# Redesigning a nanobody against an S23 ribosomal protein

Target, an S23 ribosomal protein from the Parcubacteria group (possibly one domain of it): MAYFHQDLTQAKWNALPKDKQILNVASELLRARNSLAHGYDDNFHNSMDRALELIDLSLNDRQQWLGGSLKELLRFREYLAGFYQARKPADDFSKLIENFLLFHPQSSLVRL

Starting nanobody, numbered sequentially along the chain: QVQLQESGGGLVQAGGSLRLSCAASGRTSSINTVGWFRKAPGKEREFVAAILWEIGSTYYADSVKGRFAFSRDNAKNTVYLQMNSLKPEDTAVYYCVAETAVSSNDEDPKVYKYWGQGTQVTVSS

The predicted pose of the binder on its target:
């Protein structure tokens, strides 16, 4: 059972196609970005906790995240942690979201 | 195309509870986010709650956290807003809303393409 996404199990997450997993992670990252008007505060960290939980569910989806895409998602997770720890400039967060969306084949489903 | 139909509004005394329902029909597989907004006389539309359609994760305005619970019944394409510990300031027309795109500001009413007709909630003191 996921902690921040109550009733979300690994099995339910794995049943989503990879592109849907990406869109749900993007939703949490966009909420985190909207919170940045107040800096690295509790609202930002809550949205980041939610995003990291979904990314970890995807990292455990061994059927859909394989080889190069798995390695890239792991690298993304490490980069994201830098913002969580406030080690990176807040202005770079939009670039982070744009880089994440490169996993998705249809960017028109996301409005930045 | 998505159609939304609200129900469950009414009159209740302060401290009471109501459950709003919203039935979605049409291209429901295309929905990304469903939400509730409310409009009180003389006020702008206010974000109440949102749910990620596919995974059931919920988000709340600070003014309703701990009192309202948003949920989805996947089998019926229906979402529910359980409203507890109601206050006179919760009095408003409540609108069910849906959007098919992921948006940078899903608390902004302008990002939602599909709107229900609204259901009146009145909380007496």
């Amino acid at each position: 059972m996921a902690y921040f996404h109550q009733d979300l199990t690994q099995a339910k997450w794995n049943a989503l196609p990879k592109d849907k997993q990406i869109l749900n992670v993007a939703s949490e990252l966009l909420r985190a970005r909207n919170s940045l008007a107040h800096g690295y505060d509790d609202n930002f960290h809550n949205s980041m906790d939610r995003a990291l939980e979904l990314i970890d569910l995807s990292l455990n989806d061994r059927q859909q995240w394989l080889g190069g895409s798995l390695k890239e998602l792991l690298r993304f997770r490490e980069y994201l942690a830098g913002f969580y720890q406030a080690r990176k400039p807040a202005d770079d967060f939009s670039k982070l979201i744009e880089n994440f969306l490169l996993f998705h084949p249809q960017s028109s489903l996301v409005r930045l | 195309q998505v159609q939304l139909q609200e129900s469950g509004g009414g009159l209740v005394q302060a401290g009471g509870s109501l459950r709003l329902s919203c039935a979605a029909s049409g291209r429901t597989s295309s929905i990304n986010t469903v939400g509730w907004f409310r409009k009180a006389p003389g006020k702008e539309r206010e974000f109440v709650a949102a749910i990620l359609w596919e995974i059931g994760s919920t988000y709340y305005a600070d003014s309703v956290k701990g009192r309202f619970a948003f949920s989805r019944d996947n089998a019926k394409n229906t979402v529910y807003l359980q409203m507890n510990s109601l206050k006179p300031e919760d009095t408003a027309v409540y609108y069910c809303v849906a959007e098919t795109a992921v948006s940078s500001n899903d608390e902004d009413p302008k990002v939602y393409k599909y709107w229900g007709q609204g259901t009146q909630v009145t909380v007496s003191s």

All structures and binding effects described here are computed predictions, not measurements.

## 1. S104V

What happens when valine replaces S104 in the binder's CDR3?

Prediction: S104V is expected to hurt. Valine keeps serine's backbone hydrogen bond with target R111, adds one to target N34 and rests against target L112. These contacts do not explain the setback. The starting nanobody remains the current lead.

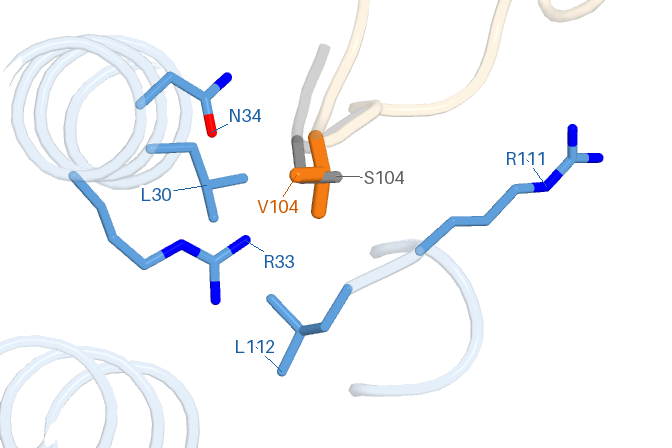
S104V near target L30, R33, N34, R111 and L112, with the old side chain gray, the new one orange and target residues blue. Throughout, dashed lines are the polar contacts of just the one model drawn; the text counts only contacts that most of the models share.

## 2. V102G

Can CDR3 do without a side chain, as in V102G?

Prediction: Removing it is expected to hurt. Binder V102 nestles against target L23, S27 and V110 while its backbone pairs with target L109 and R111. The candidate cannot be placed reliably, but glycine plausibly sacrifices packing and loosens the loop.

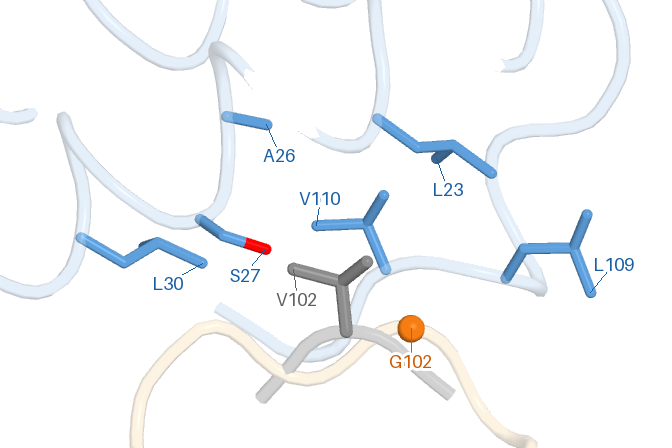
V102G laid onto the earlier pose, near target L23, S27 and V110.

## 3. I55N and V102D

How does the binder fare with I55N in CDR2 and V102D in CDR3?

Prediction: The pair is expected to hurt badly. Binder I55 lies against target L8, W13, N24 and L54, and V102 also has mostly nonpolar neighbors. No dependable pose emerges. Burying polar groups could be costly at either site.

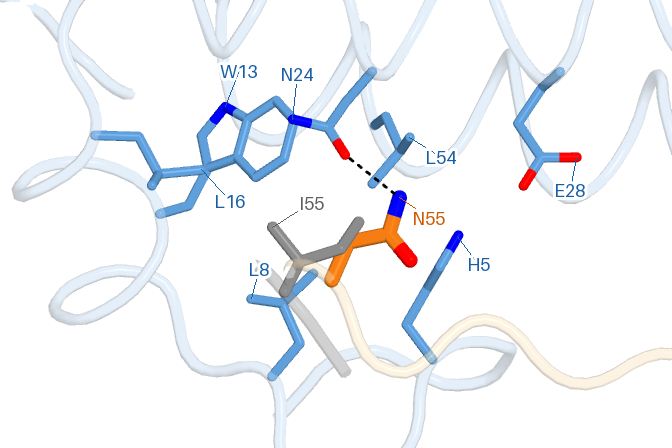
I55N among target L8, W13, N24 and L54.

## 4. A50Y and Y59N

What if CDR2 gains one tyrosine and loses another through A50Y and Y59N?

Prediction: This exchange is expected to hurt. Binder A50 only grazes target R31, whereas binder Y59 hydrogen-bonds to target E28 and leans on R31 and R50. With the new pose uncertain, crowding and lost contacts are both possible causes.

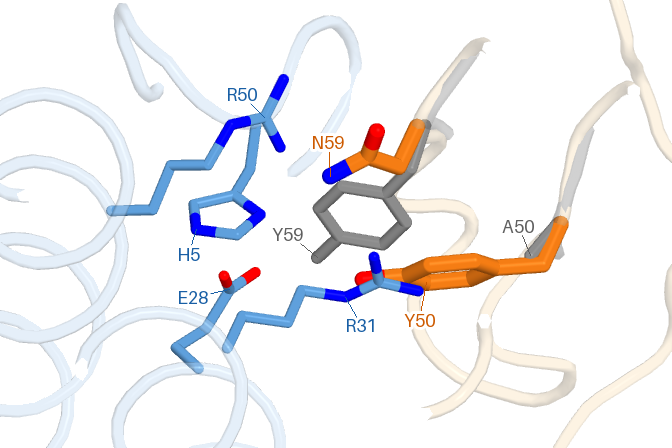
Y59N and A50Y laid onto the earlier pose, beside target H5, E28, R31 and R50.

## 5. S57N and E107N

Do two asparagines, S57N in CDR2 and E107N in CDR3, suit the target?

Prediction: Together they are expected to hurt. Binder S57 hydrogen-bonds to target H5, and binder E107 just reaches target R31. Disturbing that bond or removing a negative charge near arginine might matter, though the new contacts are unresolved.

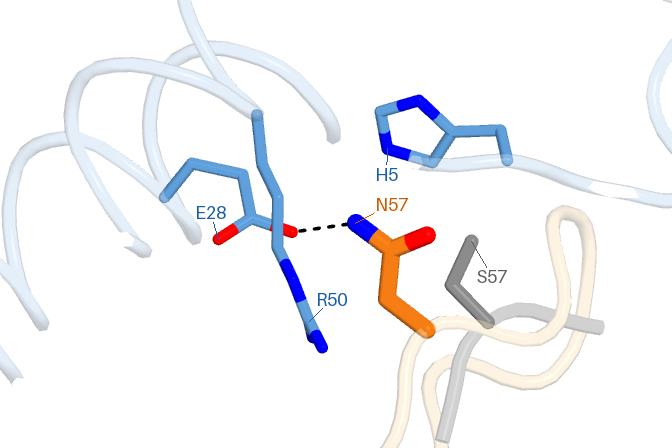
S57N near target H5, E28 and R50.

## 6. A101S

What does adding a hydroxyl to CDR3 through A101S do?

Prediction: It is expected to make little difference. Alanine's packing against target R111 disappears, and serine finds no lasting partner. The binder shifts, bringing its I55 against target L101 and its V102 against target H5 and N24, which may compensate. The substitution is not kept.

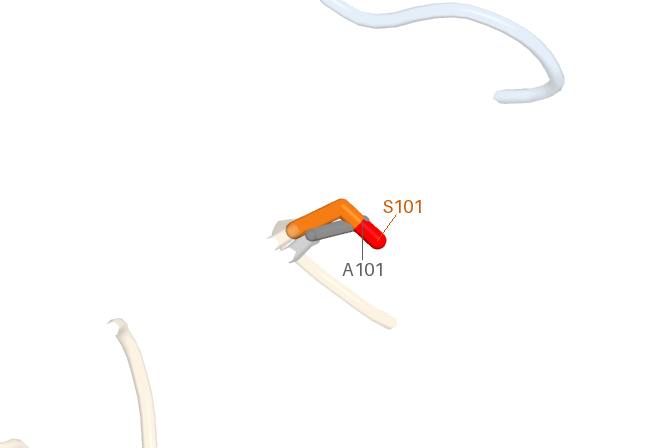
A101S, with the old binder laid onto the new pose.

## 7. N32Y and S57T

How does N32Y in CDR1 combine with S57T in CDR2?

Prediction: This candidate is expected to hurt binding severely. Binder N32 brushes target S27, while binder S57 bonds to target H5. Both replacements add bulk that may not fit, but there is no trustworthy pose to confirm this.

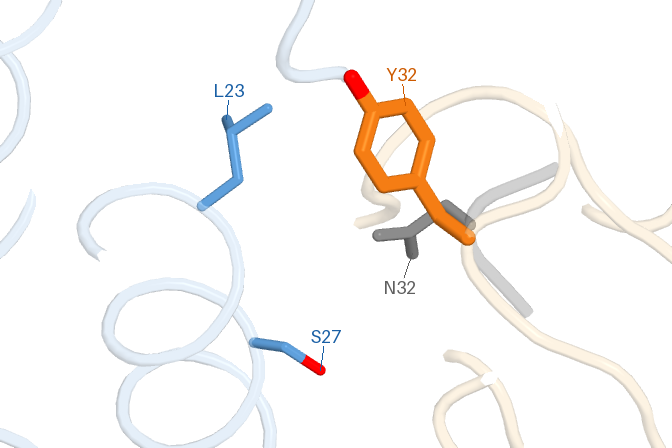
N32Y beside target L23 and S27.

## 8. S29R and I55Y

What follows from S29R in CDR1 together with I55Y in CDR2?

Prediction: They are expected to hurt greatly. Binder S29 sits at the edge of target K20, where arginine could be repelled. Tyrosine might also overfill the space binder I55 occupies by target L8 and W13. Both ideas are tentative, since the candidate's placement is unclear.

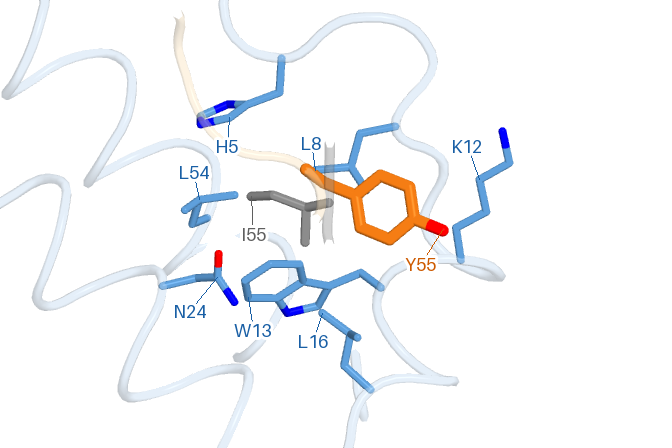
I55Y among target L8, W13, N24 and L54.

## 9. V102F

Does an aromatic ring suit CDR3, as in V102F?

Prediction: The ring is expected to hurt. Phenylalanine preserves valine's nonpolar character but yields no reliable pose. The space between target L23, S27 and V110 may be too tight for it.

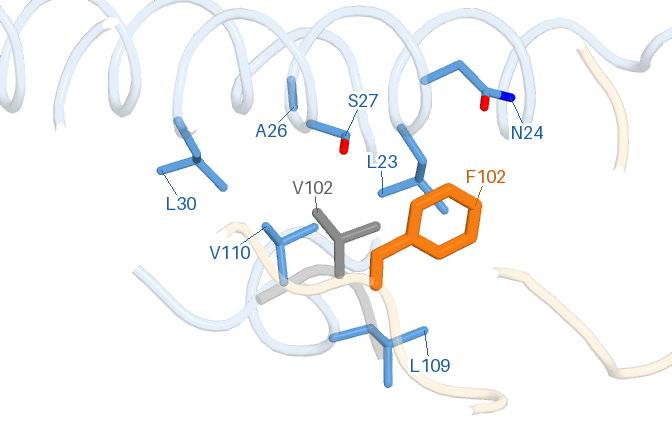
V102F near target L23, S27, L30 and V110.

## 10. N32T and V102L

What about the subtler binder substitutions N32T and V102L?

Prediction: These too are expected to hurt. They alter a glancing contact with target S27 and the packing against target L23 and V110, leaving the pose in doubt. Valine's shape may matter, although N32T could also be responsible. The starting nanobody is still the current lead.

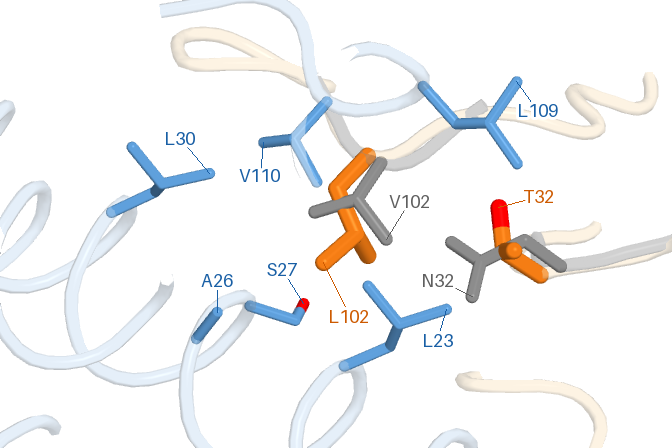
V102L and N32T near target L23, S27, L30 and V110.

## 11. Y59K

What happens when Y59K puts a positive charge in CDR2?

Prediction: Lysine is expected to help. It keeps tyrosine's packing against target R31, but loses the hydrogen bond to target E28 and the contact with R50, and brings like charges close together. The contacts do not account for the gain. This candidate becomes the current lead.

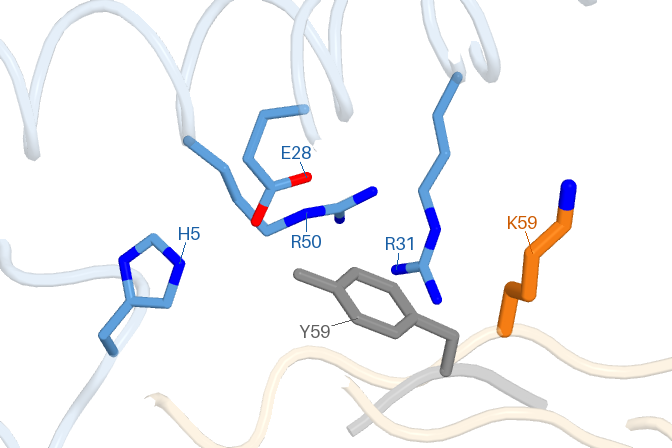
Y59K beside target H5, E28, R31 and R50.

## 12. S104W

How does the current lead respond to S104W in CDR3?

Prediction: Here tryptophan is expected to hurt substantially. Binder S104 makes hydrogen bonds with target N34, R111 and L112. In the candidate, the binder shifts and W104 lies against target K12 and L16 instead. Losing the earlier loop arrangement may be the cost.

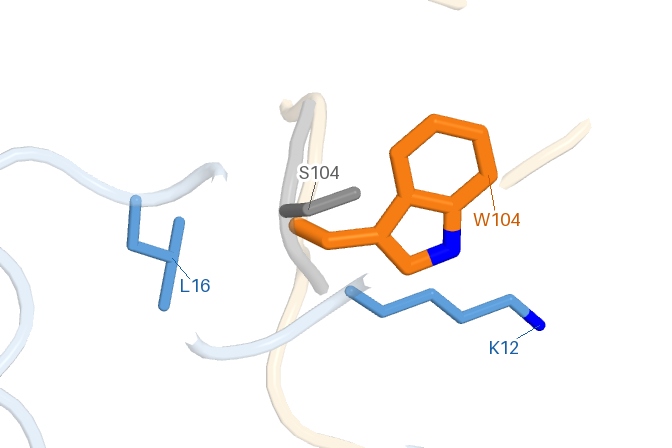
S104W near target K12 and L16, with the old binder laid onto the new pose.

## 13. E99Q and S103D

What if E99Q and S103D move a negative charge along CDR3?

Prediction: The move is expected to hurt. Binder E99 forms a salt bridge with target R111, which glutamine loses. Binder D103 makes its own bridge to R111, where serine hardly made contact, so the two bridges may not be interchangeable.

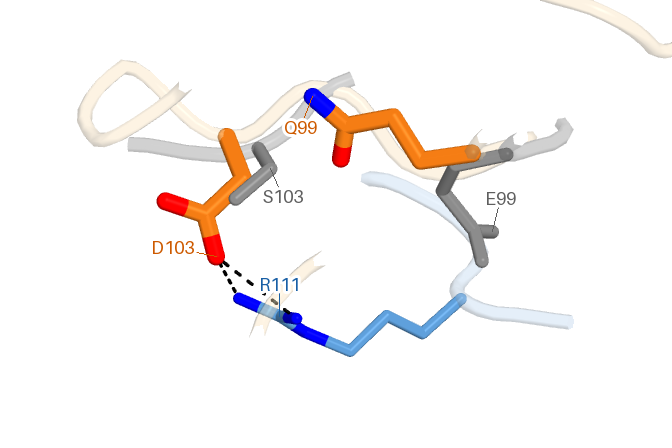
S103D and E99Q around target R111.

## 14. E54D and A101K

What comes of pairing E54D in CDR2 with A101K in CDR3?

Prediction: The combination is expected to help. Binder D54 retains glutamate's salt bridge with target K20 and hydrogen bond to N24, while its packing moves from K20 to L16 and N24. Binder K101 lies against target L109 instead of R111, though near that arginine's like charge. The backbone of binder V111 also gains a hydrogen bond to target R111. Neither substitution can be credited alone, and both enter the current lead.

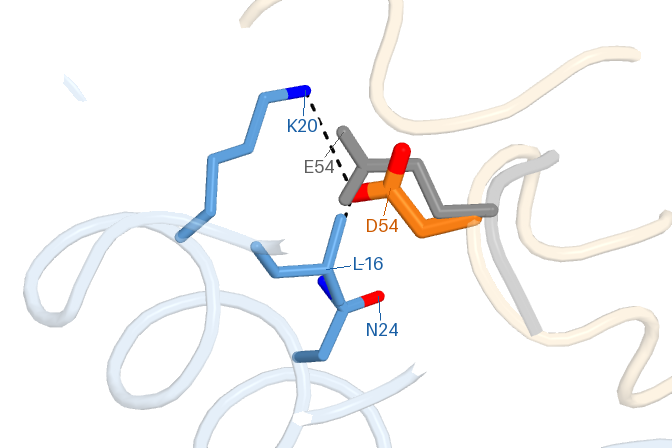
E54D beside target L16, K20 and N24.

## 15. K101T and S103N

How do the neutral replacements K101T and S103N affect CDR3?

Prediction: Binding is expected to stay about level. Threonine gives up most of lysine's contact with target L109 but removes the charge near target R111, perhaps an even trade. Binder N103, like serine, only skims target L30 and R111. The current lead stands.

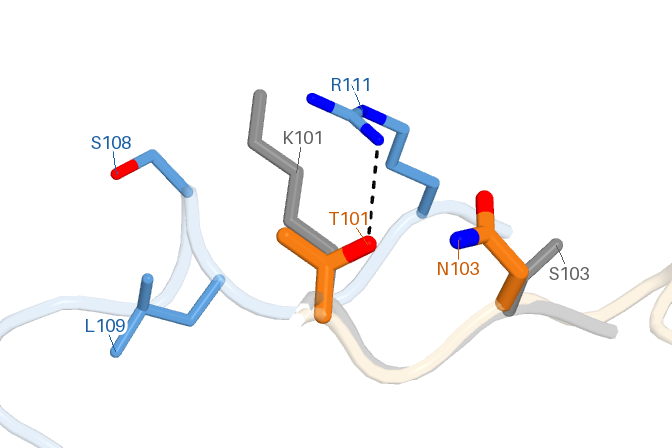
K101T and S103N near target S108, L109 and R111.

## 16. T58S and S104W

What happens when T58S in CDR2 accompanies S104W in CDR3?

Prediction: This pair is expected to help greatly. Binder position 58 scarcely meets target R31 before or after. Binder W104 keeps the backbone bond to target N34 and trades serine's bonds with R111 and L112 for broad packing against target L30, R33, S94, I97, E98 and L109.

Burying the ring plausibly contributes, yet S104W alone was unfavorable in candidate 12. T58S, the intervening E54D and A101K, or some combination may permit this fit. Both new substitutions join the current lead.

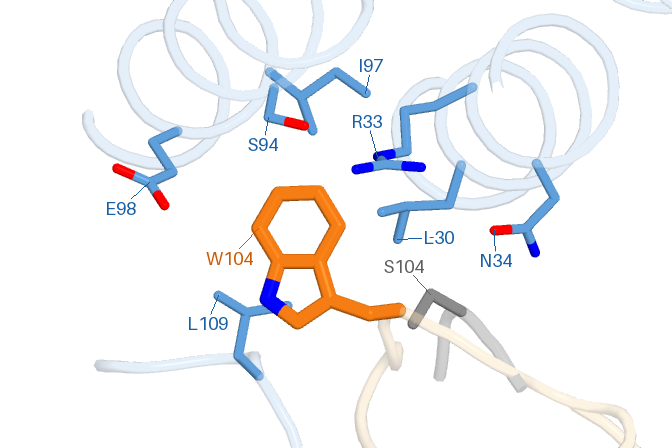
S104W among target L30, R33, N34, S94, I97, E98 and L109.

## 17. S58P

What does proline do in CDR2, through S58P?

Prediction: It is expected to hurt. Serine grazes target R31, and proline lightly meets R31 and R50. Elsewhere, binder D54 gains packing against target K20, but binder I31, E99 and V102 lose contacts with target K20, V110 and L101, respectively. A stiffer backbone may change how the loops sit.

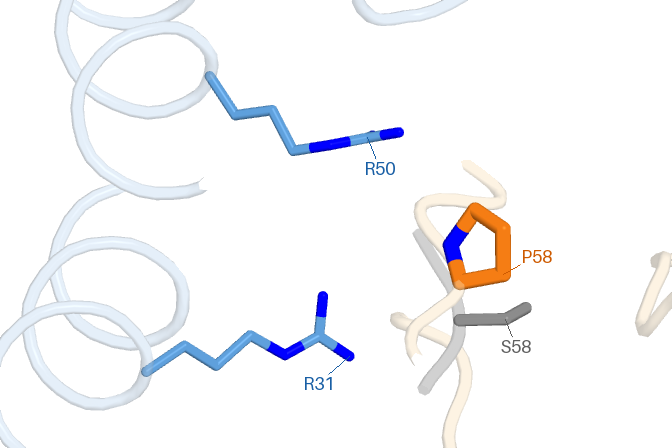
S58P near target R31 and R50.

## What this target wants from a binder

Candidate 16 is the best design, predicted to bind far better than the start, with a confidently modelled interface. It carries E54D, T58S, Y59K, A101K and S104W.

Final sequence: QVQLQESGGGLVQAGGSLRLSCAASGRTSSINTVGWFRKAPGKEREFVAAILWDIGSSKYADSVKGRFAFSRDNAKNTVYLQMNSLKPEDTAVYYCVAETKVSWNDEDPKVYKYWGQGTQVTVSS

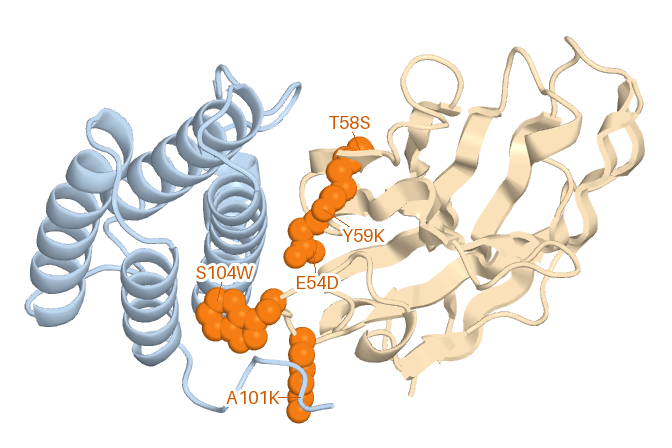
The final complex, with the target pale blue, the binder pale orange and side chains that differ from the start as orange spheres.

The predictions favor three nonpolar anchors on the binder. I55 sits against target L8, W13 and L54, and V102 against target L23, L30, L101 and L109, with its backbone paired to target S108 and V110. W104 covers the surface around target L30 and I97, but is favored only alongside the other final substitutions.

Around these anchors, the preferred model places acidic binder residues D54 and D106 opposite target K20 and R31. Small polar binder residues supply hydrogen bonds, N32 to target S27 and S57 to target E28 and R31. Lysine is favored over tyrosine at binder position 59, for reasons that remain unclear.

The predictions discourage glycine or phenylalanine at binder position 102 and proline at 58. Less directly, since the evidence comes from paired substitutions, they also argue against replacing I55 with asparagine or tyrosine, enlarging N32 or S57, or moving the charge away from E99.